# A minibinder against a DUF6876 domain-containing protein

The target was a DUF6876 domain-containing protein from Bacteroidota.

Target sequence: MKKPDISANEFYNHFIGTENYYRYPFGLLLTDGVKAVADEEKCYWFLDAIASYQFEEKFKNREFQVWKIERIENTKFKLSATNGNNKVLVSQDIEFSDFFFSEFTIWKEGDVLLLPSEH

Starting binder: MLELLQFLEQVMNHFKAEGPKEYVKSAIRIVKTLQRESDLFKDYLEELLILIKKLKKENDPKEQEKYHKKIMKIVEYLIEEAKEIEKANQ

Modelled complex:
Amino acid sequence: MKKPDISANEFYNHFIGTENYYRYPFGLLLTDGVKAVADEEKCYWFLDAIASYQFEEKFKNREFQVWKIERIENTKFKLSATNGNNKVLVSQDIEFSDFFFSEFTIWKEGDVLLLPSEH
Amino acid sequence: MLELLQFLEQVMNHFKAEGPKEYVKSAIRIVKTLQRESDLFKDYLEELLILIKKLKKENDPKEQEKYHKKIMKIVEYLIEEAKEIEKANQ
């Protein structure tokens, strides 16, 4: 069955700000929007990947990071991070995911993980 | 040390509950970070890395469960040891 070619960010774009912050390891904070997508789409693996990369040298003192998962074909995805100026910091192949949407972008601004629509 | 071990526990619990092998890839990264940042628990961390890499390659759910149980026993032990070390240093 074909998965829809729709971004999770578009589907969840009604999150235009956050009322709550939810604690995540290492002082990270999730917005309402990020928490909602993680819960509904079962994609905490993406958040854990983001958190696990923060200990790498290239992410030290990086106040703004753009994290993305993108469907390449069927169940194959790519996870990537950029510095907001399209410089690729991470590219990780995902051999299999049942993530429903074709794309999901999370911004890391300071310690906060947020949807772009919540900025 | 303790914070990283607790994160490893969270990641492995996520894997148990949800299944995606991306959790296992993240767990490997966490163990390698622990190895780089501490001289403690060297033999246990090497054993963890071996077990987690075996879990990553394993596709049989029954064998995955066996590896997960062995991993969690070590992680839980190390968390308790790390707590005692932190308490002794206060």

All structures and outcomes here were computed, not measured at the bench.

## The first helix and the target's Phe26

Round 1 combined F7L and I30H, and the variant was predicted to fall far short of the starting design, our baseline. The binder's Phe7 had nestled among the target's Pro25, Phe26, Asp48, Ala51 and Ser52, while its Ile30 only grazed that serine. The variant could not be placed reliably, so losing the ring is only a suspected cause.

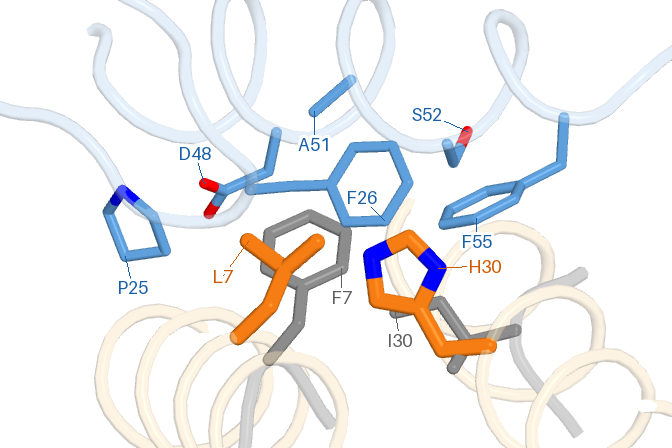
F7L and I30H near target Pro25, Phe26, Asp48 and Ser52, with old side chains gray, new ones orange and target residues blue. In every panel, a dashed line is a polar contact in that particular model; only those that persist from model to model count as bonds in the text.

In round 2, E3I with F7R gave a binder expected to hold far less tightly than the baseline. Both original residues had leaned on target Phe26, and again no dependable pose emerged. Burying arginine's charge where a phenyl ring had sat was plausibly costly.

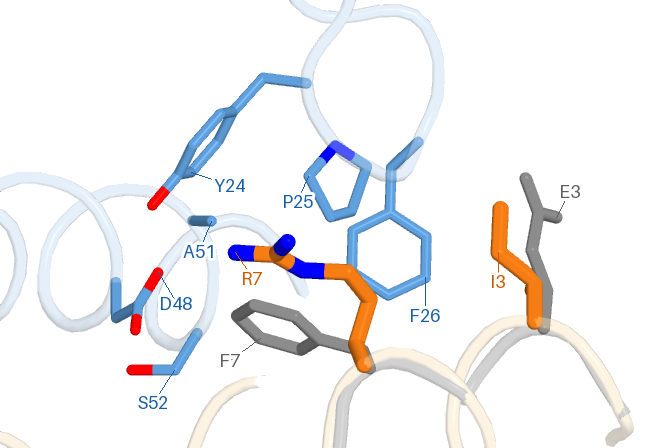
F7R and E3I, overlaid on the earlier design's pose, near target Pro25, Phe26 and Asp48.

## Contacts along both helices

Round 3 paired H14R with R29N, and the modelled interface was far worse. Binder Arg14 replaced histidine's hydrogen bond to target Asp48 with a salt bridge. On the second helix, Arg29 had hydrogen-bonded to the target's Ser52, Tyr53 and Gln92 and formed a salt bridge with its Glu56; the shorter asparagine reached only Ser52. That lost network seems the likelier cause, though the pairing leaves it open.

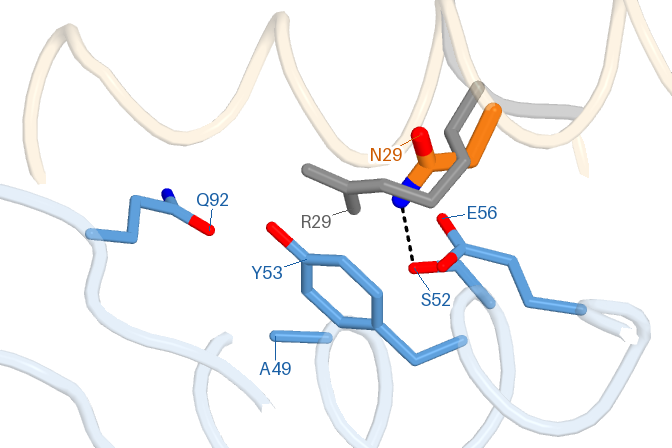
R29N beside target Ser52, Tyr53, Glu56 and Gln92.

With E3D in round 4, the binder was predicted to bind less tightly. Aspartate kept the charge and still rested on target Phe26, but the distant salt bridges from binder Lys25 and Arg29 to target Glu95 and Glu56 disappeared. The local contacts do not explain why.

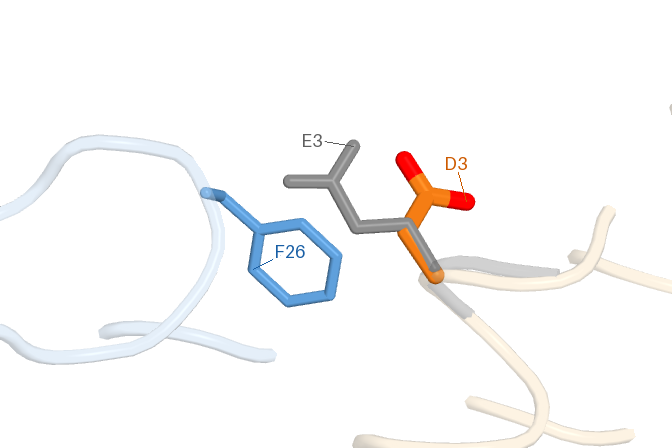
E3D beside target Phe26.

Computationally, round 5's E22V compared very unfavorably with the baseline. Binder Glu22 had lain against target Trp45 and Ile94 and hydrogen-bonded to Gln92; valine kept only the tryptophan contact. The binder also lost packing from Pro20 and Tyr23, and its Lys25 salt bridge. Glutamate's reach and polar tip apparently outweighed any repulsion from nearby target Glu95.

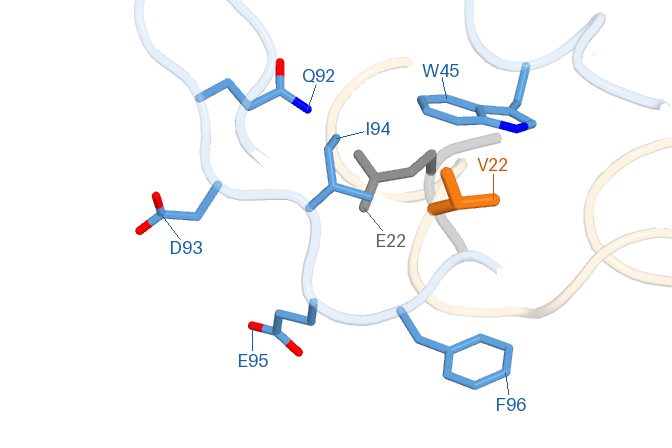
E22V among target Trp45, Gln92, Ile94 and Glu95.

The round 6 binder, carrying F7V and H14K, greatly underperformed the baseline in the prediction. It gave up the Phe7 ring along with a histidine that had touched target Tyr44 and hydrogen-bonded to Asp48. No trustworthy pose showed what the replacements did.

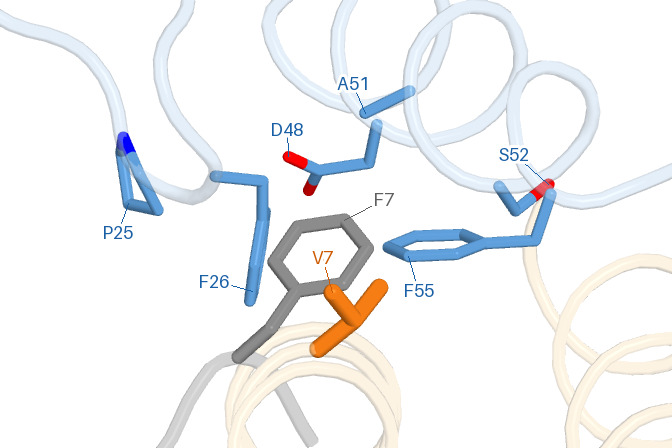
F7V near target Pro25, Phe26, Asp48, Ala51 and Ser52.

## Around the target's Trp45 and Asp48

Taken alone, P20N in round 7 was predicted to tighten binding, and it entered the baseline. This position in the binder's loop rested on target Trp45 both before and after. Asparagine may have relaxed a backbone that proline constrained, but the contacts offer no explanation.

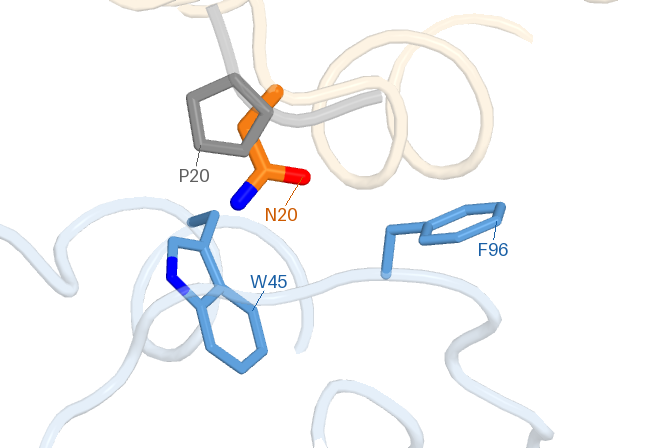
P20N beside target Trp45 and Phe96.

For N20I with E22L, in round 8, the computed interface was far worse than the new baseline's. Binder Ile20 found no stable partner, and Leu22 still met target Trp45 and Ile94 but could not hydrogen-bond to Gln92. The binder's Lys25 salt bridge also went. As with valine, hydrophobic packing seemed a poor substitute for glutamate.

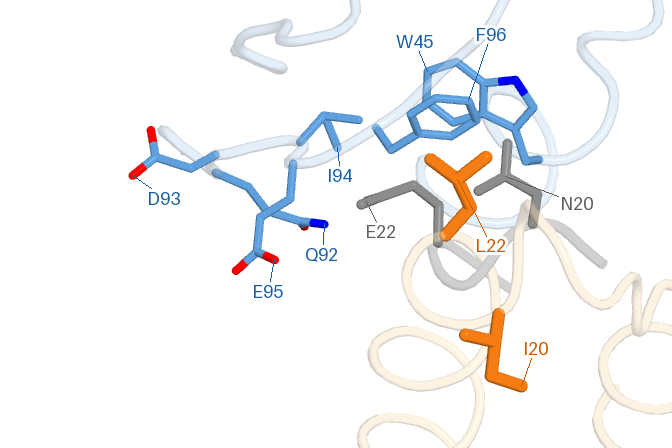
E22L and N20I near target Trp45, Gln92 and Ile94.

With Y23W in round 9, the modelled binder held less tightly. Tryptophan covered the same target residues, Tyr44, Trp45 and Asp48, but lost tyrosine's hydrogen bond to the Trp45 backbone. Binder His14 also lost its bond to target Asp48, suggesting that the larger ring disturbed the local polar geometry.

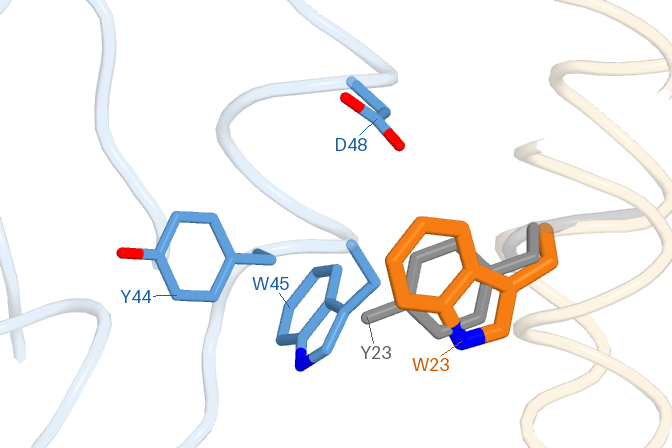
Y23W against target Tyr44, Trp45 and Asp48.

Round 10 brought H14R and S26T, which compared favorably in the computation and were both carried forward. Binder His14 had offered only a hydrogen bond to target Asp48; arginine made a salt bridge there, lay against target Tyr44 and hydrogen-bonded to Tyr24. Binder Thr26, a methyl group larger than serine, turned a glancing contact with Asp48 into packing, although the binder's Gln10 and Tyr23 lost contacts with that aspartate. Neither mutation can take sole credit, but the result points further toward R29N as the trouble in round 3.

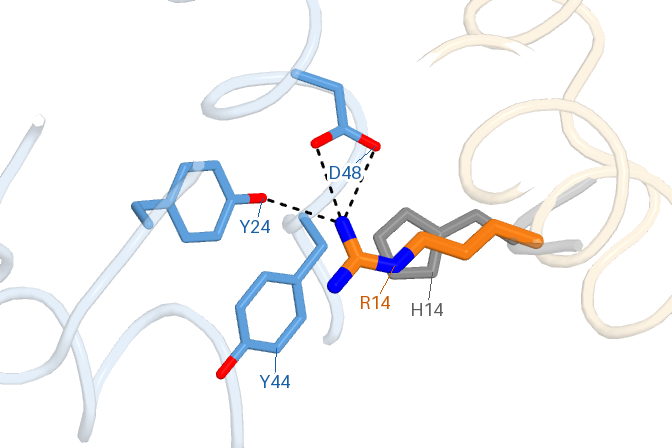
H14R beside target Tyr24, Tyr44 and Asp48.

## The second helix and its neighbors

In round 11, the binder carrying N20F and R29N was predicted to trail the baseline by a wide margin. Its loop residue lost steady contact with target Trp45. Its Asn29 stayed against target Ser52 and Tyr53, but of arginine's polar links it kept only the one to Ser52. Asparagine again looked too short, though either mutation could have contributed.

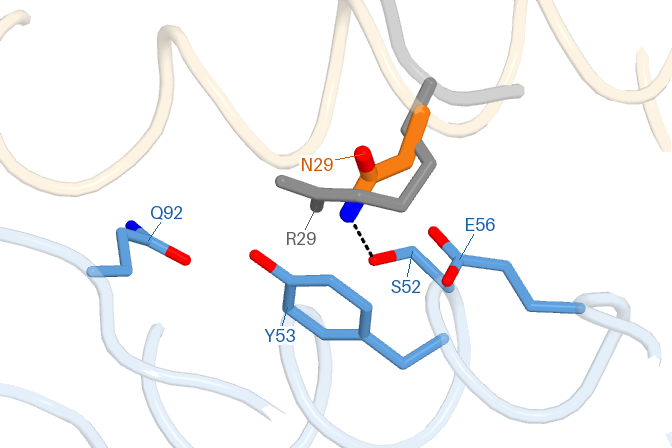
R29N facing target Ser52, Tyr53, Glu56 and Gln92.

Together, L4S and E22A in round 12 were expected to weaken binding greatly. Binder Leu4 had lain against target Phe26 and Phe55, whereas serine merely brushed Phe26. Binder Ala22 kept target Trp45 but lost Ile94 and Gln92. Trimming side chains at two separate patches probably removed too much contact.

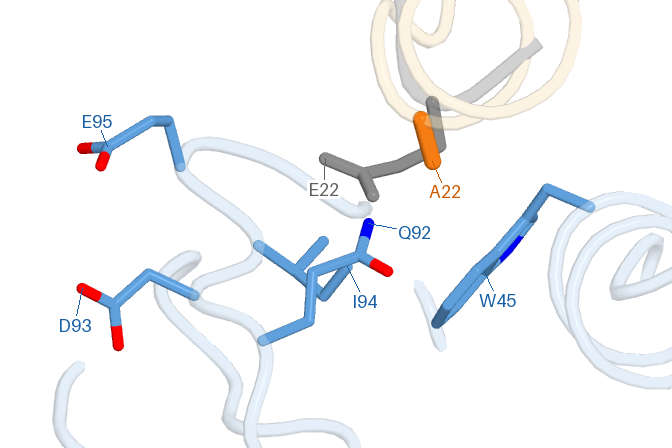
E22A near target Trp45, Gln92 and Ile94.

The predicted interface for Y23M with R29L, in round 13, was far worse than the baseline's. Neither new side chain could reproduce the original hydrogen bonds, from tyrosine to the target's Trp45 backbone and from arginine to its Ser52, Tyr53 and Gln92. That may be why no convincing pose was found.

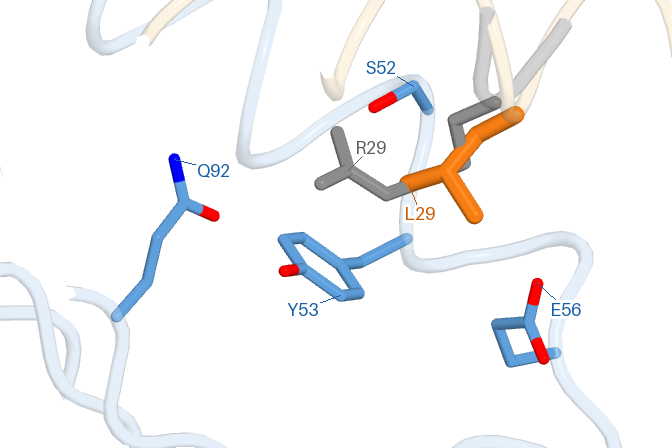
R29L beside target Ser52, Tyr53, Glu56 and Gln92.

With Y23K and K25R in round 14, modelled binding was much weaker. Binder Lys23 still touched target Trp45, but lost the backbone hydrogen bond and the contact with Tyr44. Binder Arg25 kept lysine's bond to the target's Asp93 backbone and met Gln92, yet made no salt bridge with Glu95 despite the conserved charge.

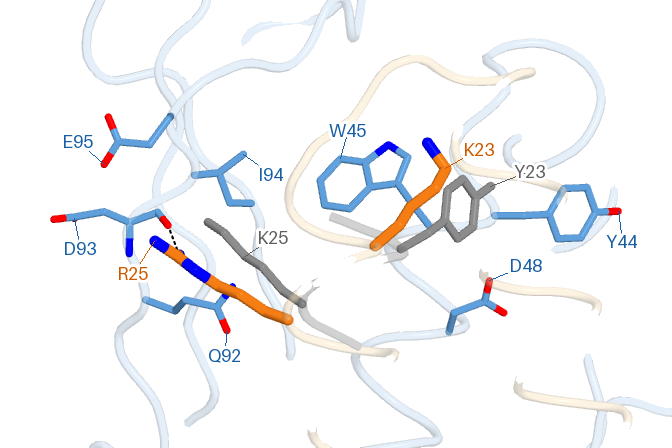
K25R and Y23K near target Tyr44, Trp45, Gln92, Asp93 and Glu95.

## Between the target's Pro25 and Ser52

Computationally, round 15's E3I and F7I fared far worse than the baseline. Binder Ile3 stayed against target Phe26 but lost glutamate's hydrogen bond to its backbone. Binder Ile7 touched only Phe26, giving up the target's Pro25, Asp48, Ala51 and Ser52. A branched aliphatic side chain apparently could not span the surface that the ring had covered.

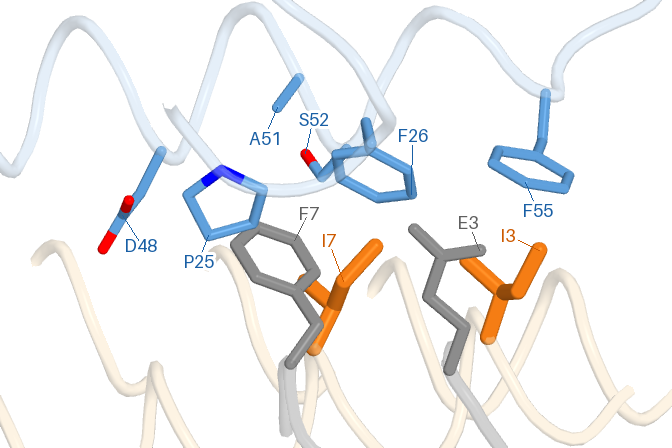
F7I and E3I near target Pro25, Phe26, Asp48, Ala51 and Ser52.

In round 16, the binder carrying Q10M and I30V was predicted to outperform the baseline, and both mutations were kept. Before and after, binder position 10 only skimmed target Pro25 and Asp48, and position 30 only skimmed Ser52. The binder's Phe7 even lost its packing against that serine, so the contacts leave the gain unexplained.

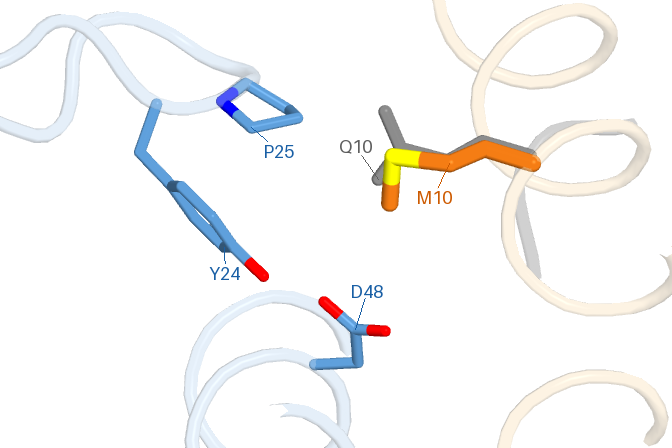
Q10M near target Tyr24, Pro25 and Asp48.

## The whole interface

The best design carried Q10M, H14R, P20N, S26T and I30V. It had a confidently modelled interface and was predicted to bind far better than the start.

Final binder: MLELLQFLEMVMNRFKAEGNKEYVKTAIRVVKTLQRESDLFKDYLEELLILIKKLKKENDPKEQEKYHKKIMKIVEYLIEEAKEIEKANQ

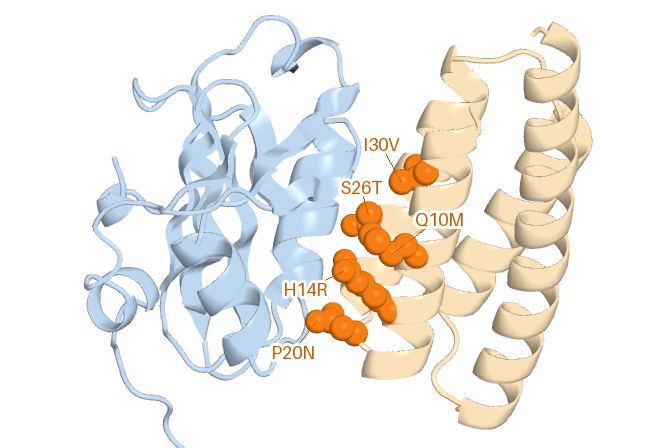
The final complex, with the target pale blue, the binder pale orange and side chains that differ from the start as orange spheres.

On the binder's first helix, the predictions favor Phe7 spread across the target's Pro25, Phe26, Asp48 and Ala51, supported by hydrophobic Leu4 and by glutamate over aspartate at position 3. Around target Asp48, they favor the long, positive Arg14 together with Thr26. Asparagine is preferred at loop position 20, as is the pair Met10 and Val30 at the margins, though neither preference has a clear structural reason.

On the binder's second helix, they favor side chains with reach and a polar tip: Glu22 for target Gln92, Tyr23 for the target's Trp45 backbone, Lys25 for its Asp93 and Glu95, and Arg29 for its Ser52, Tyr53, Glu56 and Gln92. They argue against making binder position 22 hydrophobic, replacing Tyr23 even with another large aromatic, removing the Phe7 ring or shortening Arg29. The first two cautions have support from single mutations, while the last two rest on consistent losses in paired ones.